# Nanobody substitutions at an interface with ribosomal protein eL30

The target is eL30, a protein of the large ribosomal subunit, from the archaeal family Desulfurococcaceae. The site spans its N-terminal tail and first helix, together with a strand, loop and helix from later in the chain.

Target sequence: MSTATVELVKAIQTLGKTGQYKIGFNQSKKLVMLGKAKAAVIAANAPPHVKRDLKYYAKLSNIPVIEFPGTNFELGALIGKPFGVSSMVIIDPGQSNILDLAREVSGNE

Starting binder, a nanobody of 115 residues: QLQLVESGGGLVQAGGSMRLSCAASRNLPVPLRGWHRQAPGKQRELVAKILLGSTDYADSVKGRFTISRDNTKNTVYLQMNSLKVEDTAVYYCAAEDYLTGESYWGQGTQVTVSS

The predicted pose of the binder on its target:
Amino acid sequence: MSTATVELVKAIQTLGKTGQYKIGFNQSKKLVMLGKAKAAVIAANAPPHVKRDLKYYAKLSNIPVIEFPGTNFELGALIGKPFGVSSMVIIDPGQSNILDLAREVSGNE
Amino acid sequence: QLQLVESGGGLVQAGGSMRLSCAASRNLPVPLRGWHRQAPGKQRELVAKILLGSTDYADSVKGRFTISRDNTKNTVYLQMNSLKVEDTAVYYCAAEDYLTGESYWGQGTQVTVSS
């Protein structure tokens, strides 16, 4: 399996255990606009308007967007939630290297 | 109990195409899905696997086969193009819960490629 995929899975799990994050489109949007989010994570099957708006606000706030290649249910499962998570924002990565991974993707674009 | 149901197998001429489907009866939290095959007298071998958006293929099928998944239907597909007689085998779908390592297998579907 791809090394990048394994690293992302582990980083999201560690974020869920040791970090601070908020889930949901409205909270994600608010925290990005207030400058309190360090990165956004968007599930592959998030509604188009969620993807468009969060990418737009993240660009204005100069924070990276991690496009999670799995479903909202898979993203939720990785952070220990029994429901789908279409979008979330990272407040504090804790022990996760998630922000380093996000910087690699953004640095290449 | 998770059940995997393969469909789409059958007889096809060499050079032809066929699409296999594998439906899972429910979601796994983080599924690693795959296809394996077993030809008569040979050991079962990995053909393709997918975890999230990352895929991997056996060398013998690279460029000819494509694994994909439909996130909304708990279904994975194997698109097989440019089929060869040596692709004749029983094809099994597999699922593994990536978080726990628990594995599940389908009953298999026969693919026969005639010259």

Numbering is sequential along each chain and follows no antibody scheme. At the start, the binder's CDR1 loop rests on target L78, CDR2 meets target M1, S2, T5 and F68 to G70, and CDR3 reaches target V9. In the binder framework, R69 forms a salt bridge with target E74, and N71 lies against target T71.

All structures and outcomes here are computed predictions, untested by experiment. Each mutant is built on and compared with the template, meaning the best design so far.

## CDR2 and the edges of the site

The first mutant combines P29→N in CDR1 with L99→W in CDR3. Binder P29 grazes target E74 and A77, while L99 grazes target Q13 and L78. The predicted effect is unfavorable for binding. The mutant has no reliable pose, so its contacts cannot be read. Lost proline rigidity or the bulk of tryptophan could be responsible, and the starting design remains the template.

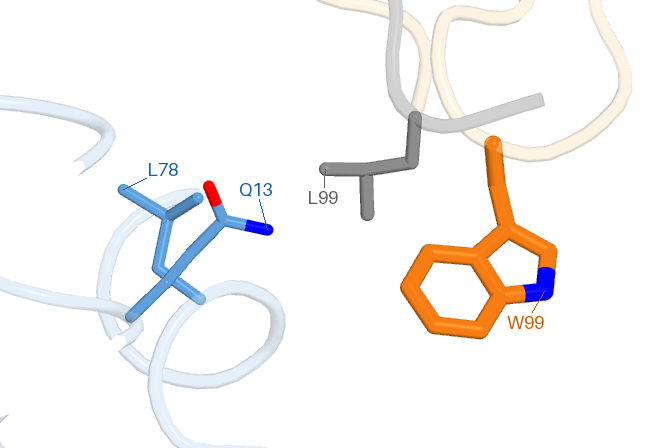
L99→W laid onto the template pose near target Q13 and L78, with the old side chain gray, the new one orange and target residues blue. Dashes in these pictures mark polar contacts in a single prediction; the text goes by what most predictions agree on, which may be fewer bonds.

L52→M and S54→Q both alter CDR2. Binder L52 sits against target T5, F68, P69 and G70, and S54 touches target T5 and hydrogen-bonds to the backbone of target S2. It would seem that the pair leaves predicted affinity lower. The binder cannot be placed with confidence. Two longer, more flexible side chains may fit less snugly, although their effects cannot be separated.

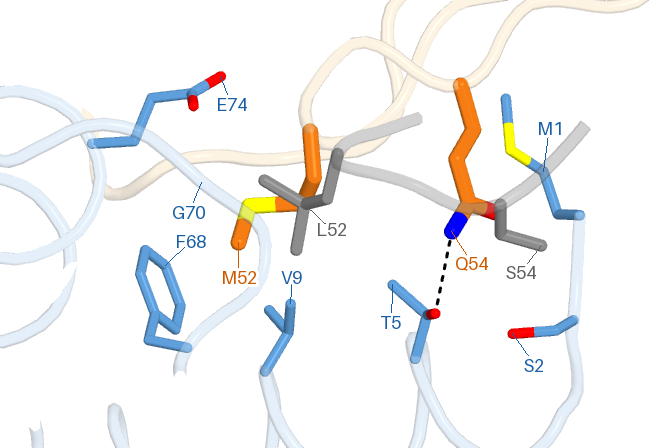
L52→M and S54→Q with target M1, S2, T5, F68 and G70.

L52→W alone replaces the same leucine, between target T5 and the target's F68 to G70 segment. If this substitution is made, binding is expected to be poorer. No dependable pose emerges, plausibly because the indole ring is too large for the space leucine fills.

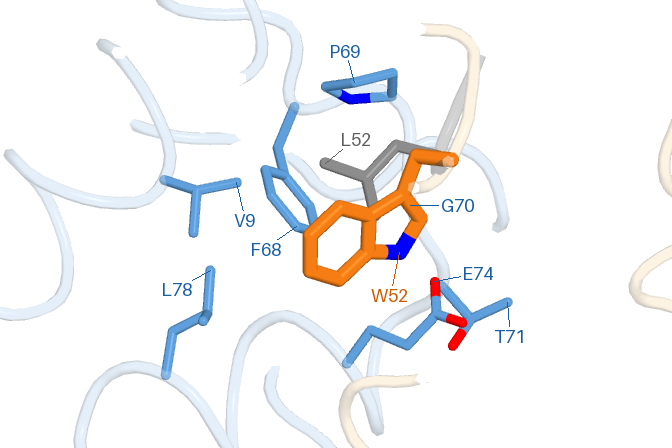
L52→W with target V9, F68, P69, G70 and E74.

I50→A shortens a CDR2 residue that only brushes target M1. The computed outcome is a loss of binding, with an uncertain pose. So faint a contact does not explain the loss; isoleucine may instead support the shape of the binder's own loop.

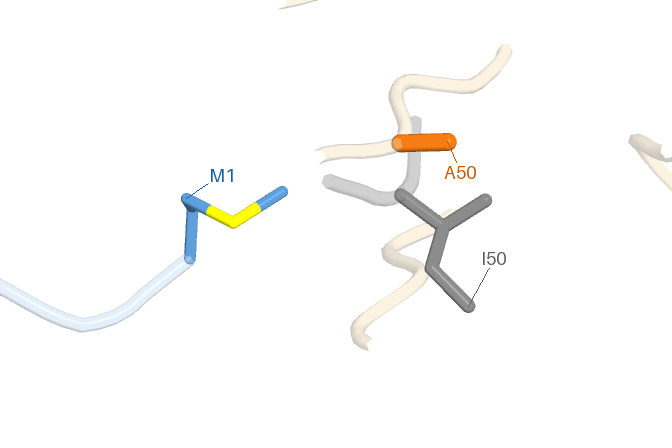
I50→A beside target M1.

L32→W enlarges a CDR1 residue that also has only glancing contact with target M1. Its modelled effect is unfavorable for binding. The position of the binder is unresolved, so crowding by the tryptophan is only a possible explanation.

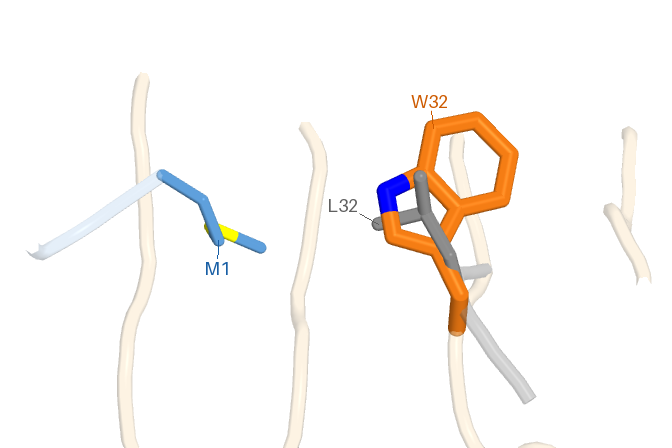
L32→W laid onto the template pose beside target M1.

V30→Y and L32→E change two CDR1 residues, the valine resting on target L78 and the leucine skimming target M1. Together they appear to leave predicted affinity lower. No trustworthy pose is obtained. A bulky ring and a new charge near nonpolar target side chains could each contribute.

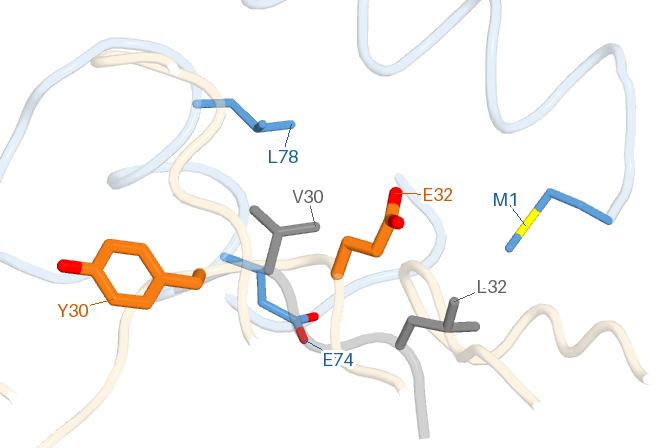
V30→Y and L32→E with target M1, E74 and L78.

## CDR3 and CDR1 against the target helices

Y98→M replaces the CDR3 tyrosine that lies on target V9 in the first helix. With this substitution, binding is expected to be far better, and the mutant becomes the template. Binder M98 keeps the contact with target V9 and adds a backbone hydrogen bond to target Q13. Packing also extends elsewhere: binder V30 meets target E74, binder L51 meets target V6, and binder L99 meets target A77. A slim, flexible side chain probably lets all three loops settle more closely than the rigid ring allows.

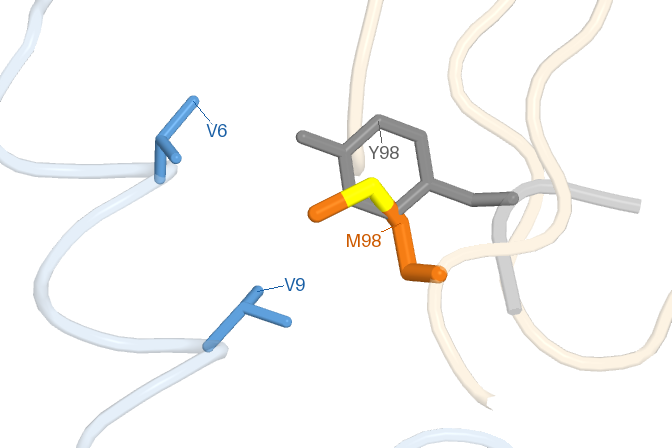
Y98→M with target V6 and V9.

V30→D puts a carboxylate in place of the valine that now lies against target E74 and L78. The predicted outcome is a large loss of binding. The pose shifts, leaving binder D30 only grazing target Q13. Binder P31 gains contact with target V9 and L78, and binder L51 with target V9, but binder S54 loses its packing and hydrogen bond with target T5, and M98 its bond to target Q13. Repulsion from target E74 and the cost of burying a charge are likely causes.

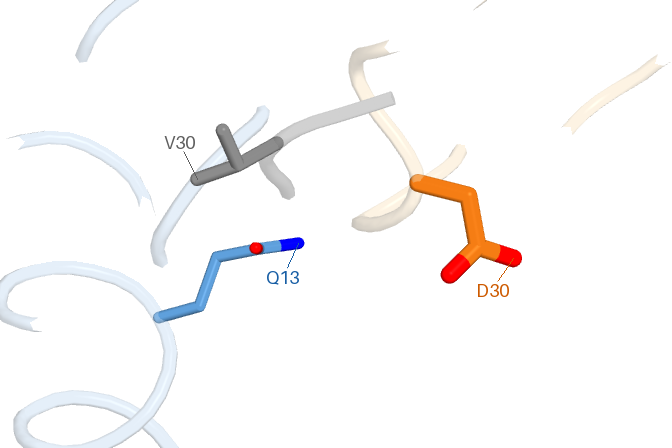
V30→D near target Q13, with the template binder laid onto the mutant's pose.

## CDR2 and its neighbors at the target loop

L51→M and L52→P alter adjacent CDR2 leucines. In this template, L51 contacts target T5 and V6, and L52 contacts target T5, F68, P69, G70 and E74. The predicted effect is strongly unfavorable for binding, and no reliable pose remains. Proline may remove packing and distort the loop, though the methionine could share responsibility.

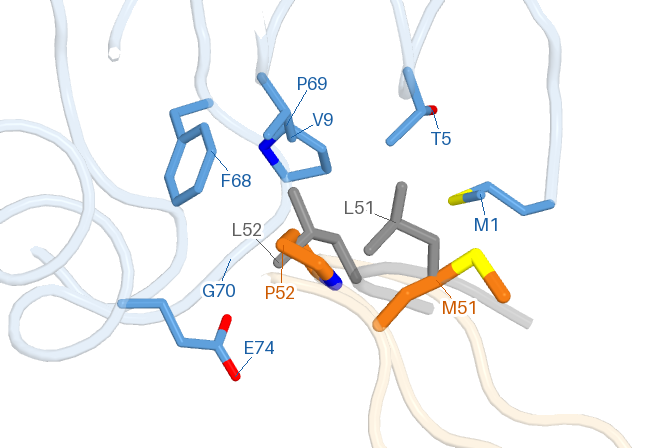
L51→M and L52→P with target T5, V9, F68, P69, G70 and E74.

I50→L changes a binder residue that now lacks steady target contact, and the accompanying L52→Y replaces the leucine facing target F68 to G70. It would seem that these substitutions leave computed affinity much lower. The binder has no well-defined placement. Tyrosine's size and hydroxyl may suit this spot poorly, and altered branching at position 50 may disturb the loop.

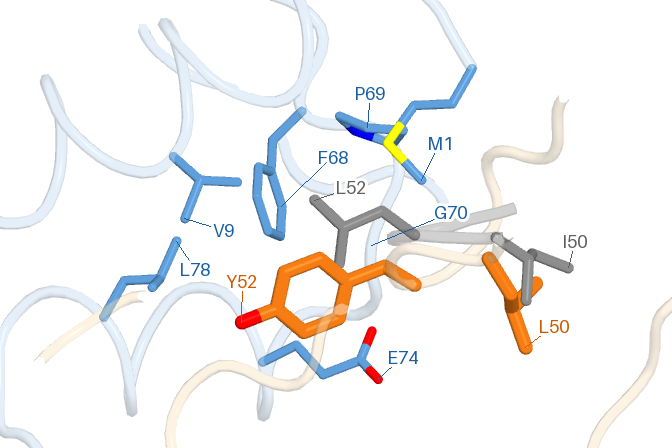
I50→L and L52→Y with target M1, V9, F68, P69, G70 and E74.

L52→F places a plain aromatic ring at the same spot, while D56→Y replaces a CDR2 residue with no steady target contact. If both are made, binding is expected to be poorer. Binder F52 retains the leucine's partners and adds target V9, and Y56 makes no lasting contact. The contacts do not explain the decline, which could come from either substitution.

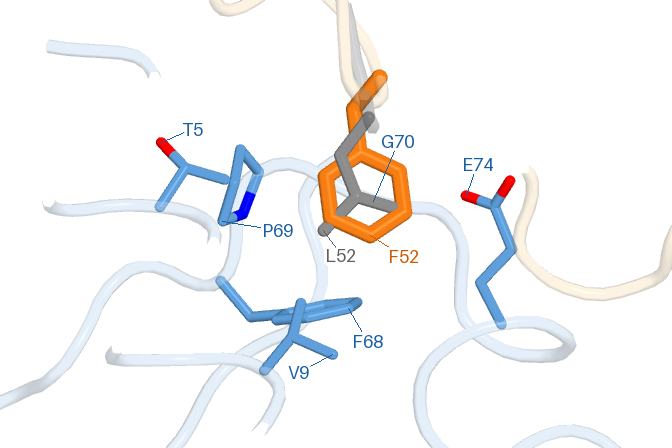
L52→F with target T5, V9, F68, P69, G70 and E74.

V30→M lengthens the binder side chain on target E74 and L78, and T55→Y enlarges one that skims target M1 and S2. The modelled outcome is a loss of binding. Binder M30 keeps both partners, Y55 brushes only target S2, and binder M98 gains contact with target K10. Position 30 may prefer a compact side chain, but this pair does not isolate that effect.

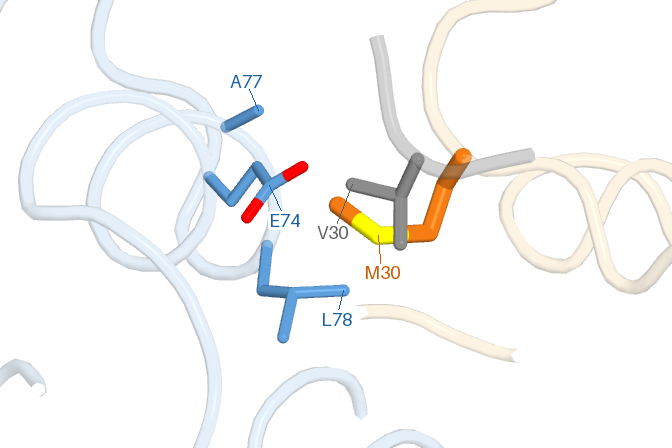
V30→M with target E74, A77 and L78.

G53→A adds a methyl group to a CDR2 glycine with no consistent target contact. The predicted effect is favorable for binding, and the substitution joins M98 in the template. Binder A53 rests on target P69, and the two residues form a hydrogen bond between their backbones. Alanine has less conformational freedom than glycine and may hold the loop in a shape suited to this bond.

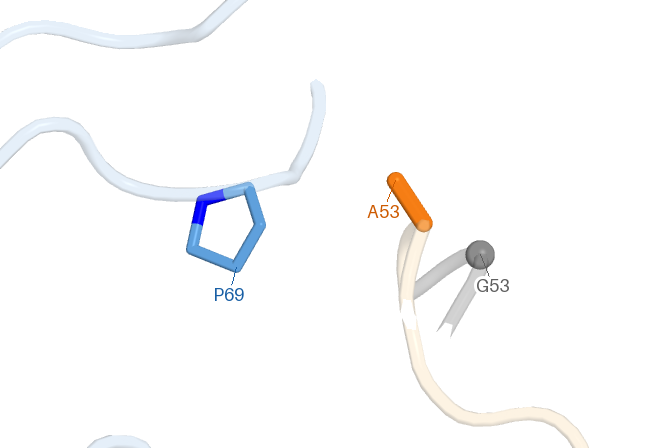
G53→A beside target P69.

L52→D introduces a negative charge where leucine meets target T5, F68, P69, G70 and E74. This appears to leave predicted affinity much lower, and no credible pose is found. Aspartate probably gives up nonpolar packing while bringing like charge close to target E74.

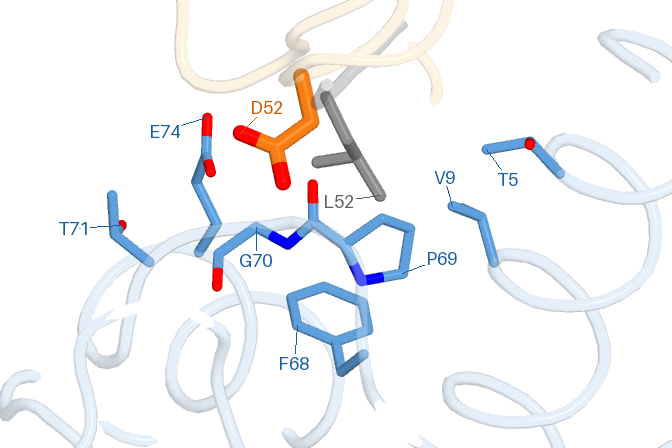
L52→D laid onto the template pose among target T5, F68, P69, G70 and E74.

## The target's N terminus and the surrounding surface

T55→F replaces a CDR2 threonine that has only marginal contact with target M1. If it is made, binding is expected to be comparable, and the template keeps threonine. Binder F55 still only grazes target M1, suggesting that the ring finds little surface to cover.

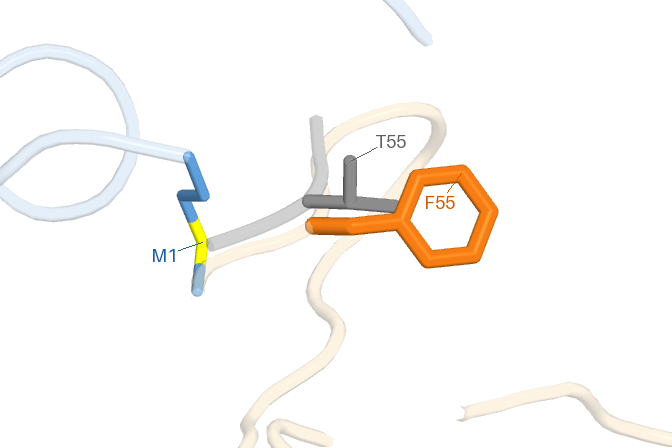
T55→F beside target M1.

L52→H substitutes a polar ring for the leucine lying among target T5, F68 to G70 and E74. The computed outcome is a large loss of binding, with no dependable pose. Histidine may be costly to bury without suitable hydrogen-bond partners. Taken with the other mutants at position 52, this suggests that both leucine's shape and its nonpolar character matter.

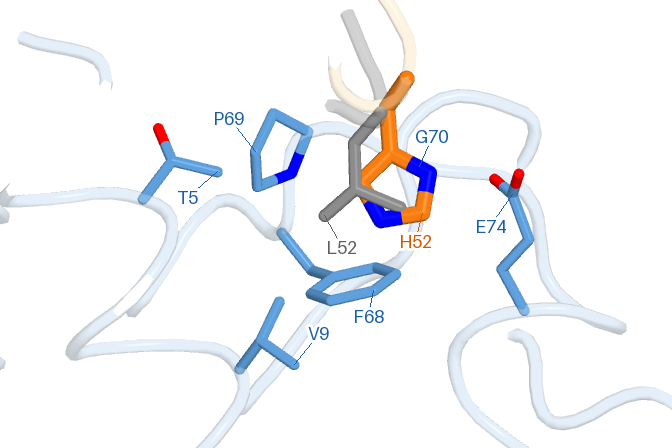
L52→H laid onto the template pose among target T5, V9, F68, P69, G70 and E74.

K49→R and S54→V flank the CDR2 leucines. Binder K49 now only brushes target S2, while S54 lies against target T5 and hydrogen-bonds to it. The predicted effect is favorable for binding, and both substitutions enter the template. Binder R49 rests on target M1, and V54 covers target M1, T5 and P69. Binder L52 gains target V9, while A53 loses its packing on target P69 but keeps the backbone bond. Broader nonpolar contact may outweigh the lost serine hydrogen bond, though neither substitution can be credited alone.

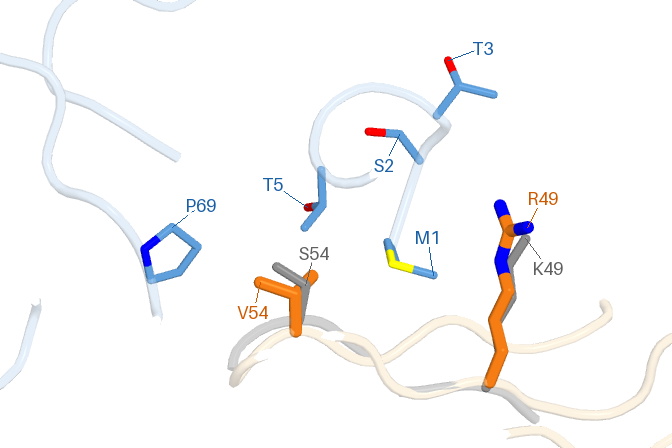
K49→R and S54→V with target M1, S2, T3, T5 and P69.

P31→S replaces a CDR1 proline that makes no steady contact with the target. It would seem to leave predicted affinity about where it was, and the template is unchanged. Binder S31 likewise has no regular partner, which is consistent with a position outside the interface in this pose.

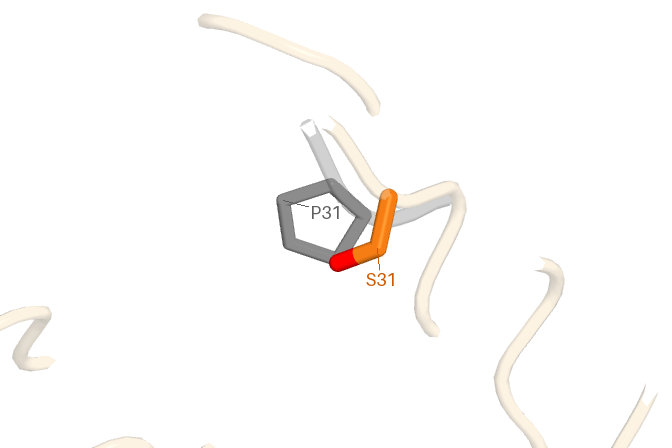
P31→S, with no target residue close enough to be drawn.

## The interface as a whole

The best design of the series carries K49→R, G53→A, S54→V and Y98→M. It is predicted to bind far better than the starting design, and its interface is modelled with confidence.

Final sequence: QLQLVESGGGLVQAGGSMRLSCAASRNLPVPLRGWHRQAPGKQRELVARILLAVTDYADSVKGRFTISRDNTKNTVYLQMNSLKVEDTAVYYCAAEDMLTGESYWGQGTQVTVSS

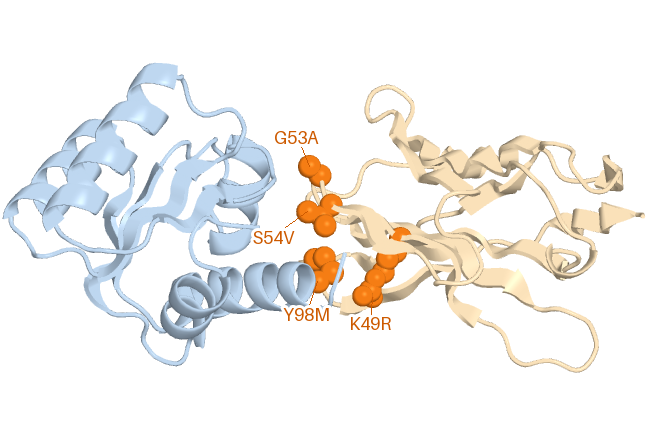
The final complex, with the target pale blue, the binder pale orange and side chains that differ from the start shown as orange spheres.

The predictions favor a largely nonpolar interface centered on CDR2. Binder L51 lies along target T5, V6 and V9, and L52 sits among target V9, F68, P69, G70 and E74; every mutant replacing L52 ranks lower. Alanine is preferred to glycine at binder position 53, where the backbone pairs with target P69. Binder V54 and R49 are favored as a pair at the target's N terminus, where binder D56 also hydrogen-bonds to the backbone of target M1.

On the helices, the predictions favor methionine over tyrosine at binder position 98, against target V9, and a compact, uncharged valine at position 30, against target E74 and L78. Binder L99 covers target A77 and L78, and framework R69 keeps its salt bridge with target E74.

The predictions argue against negative charge at binder positions 30 and 52, histidine or large rings at 52, tryptophan at 32 and trimming position 50 to alanine. Serine at binder position 31 and phenylalanine at 55 are tolerated but bring no computed gain.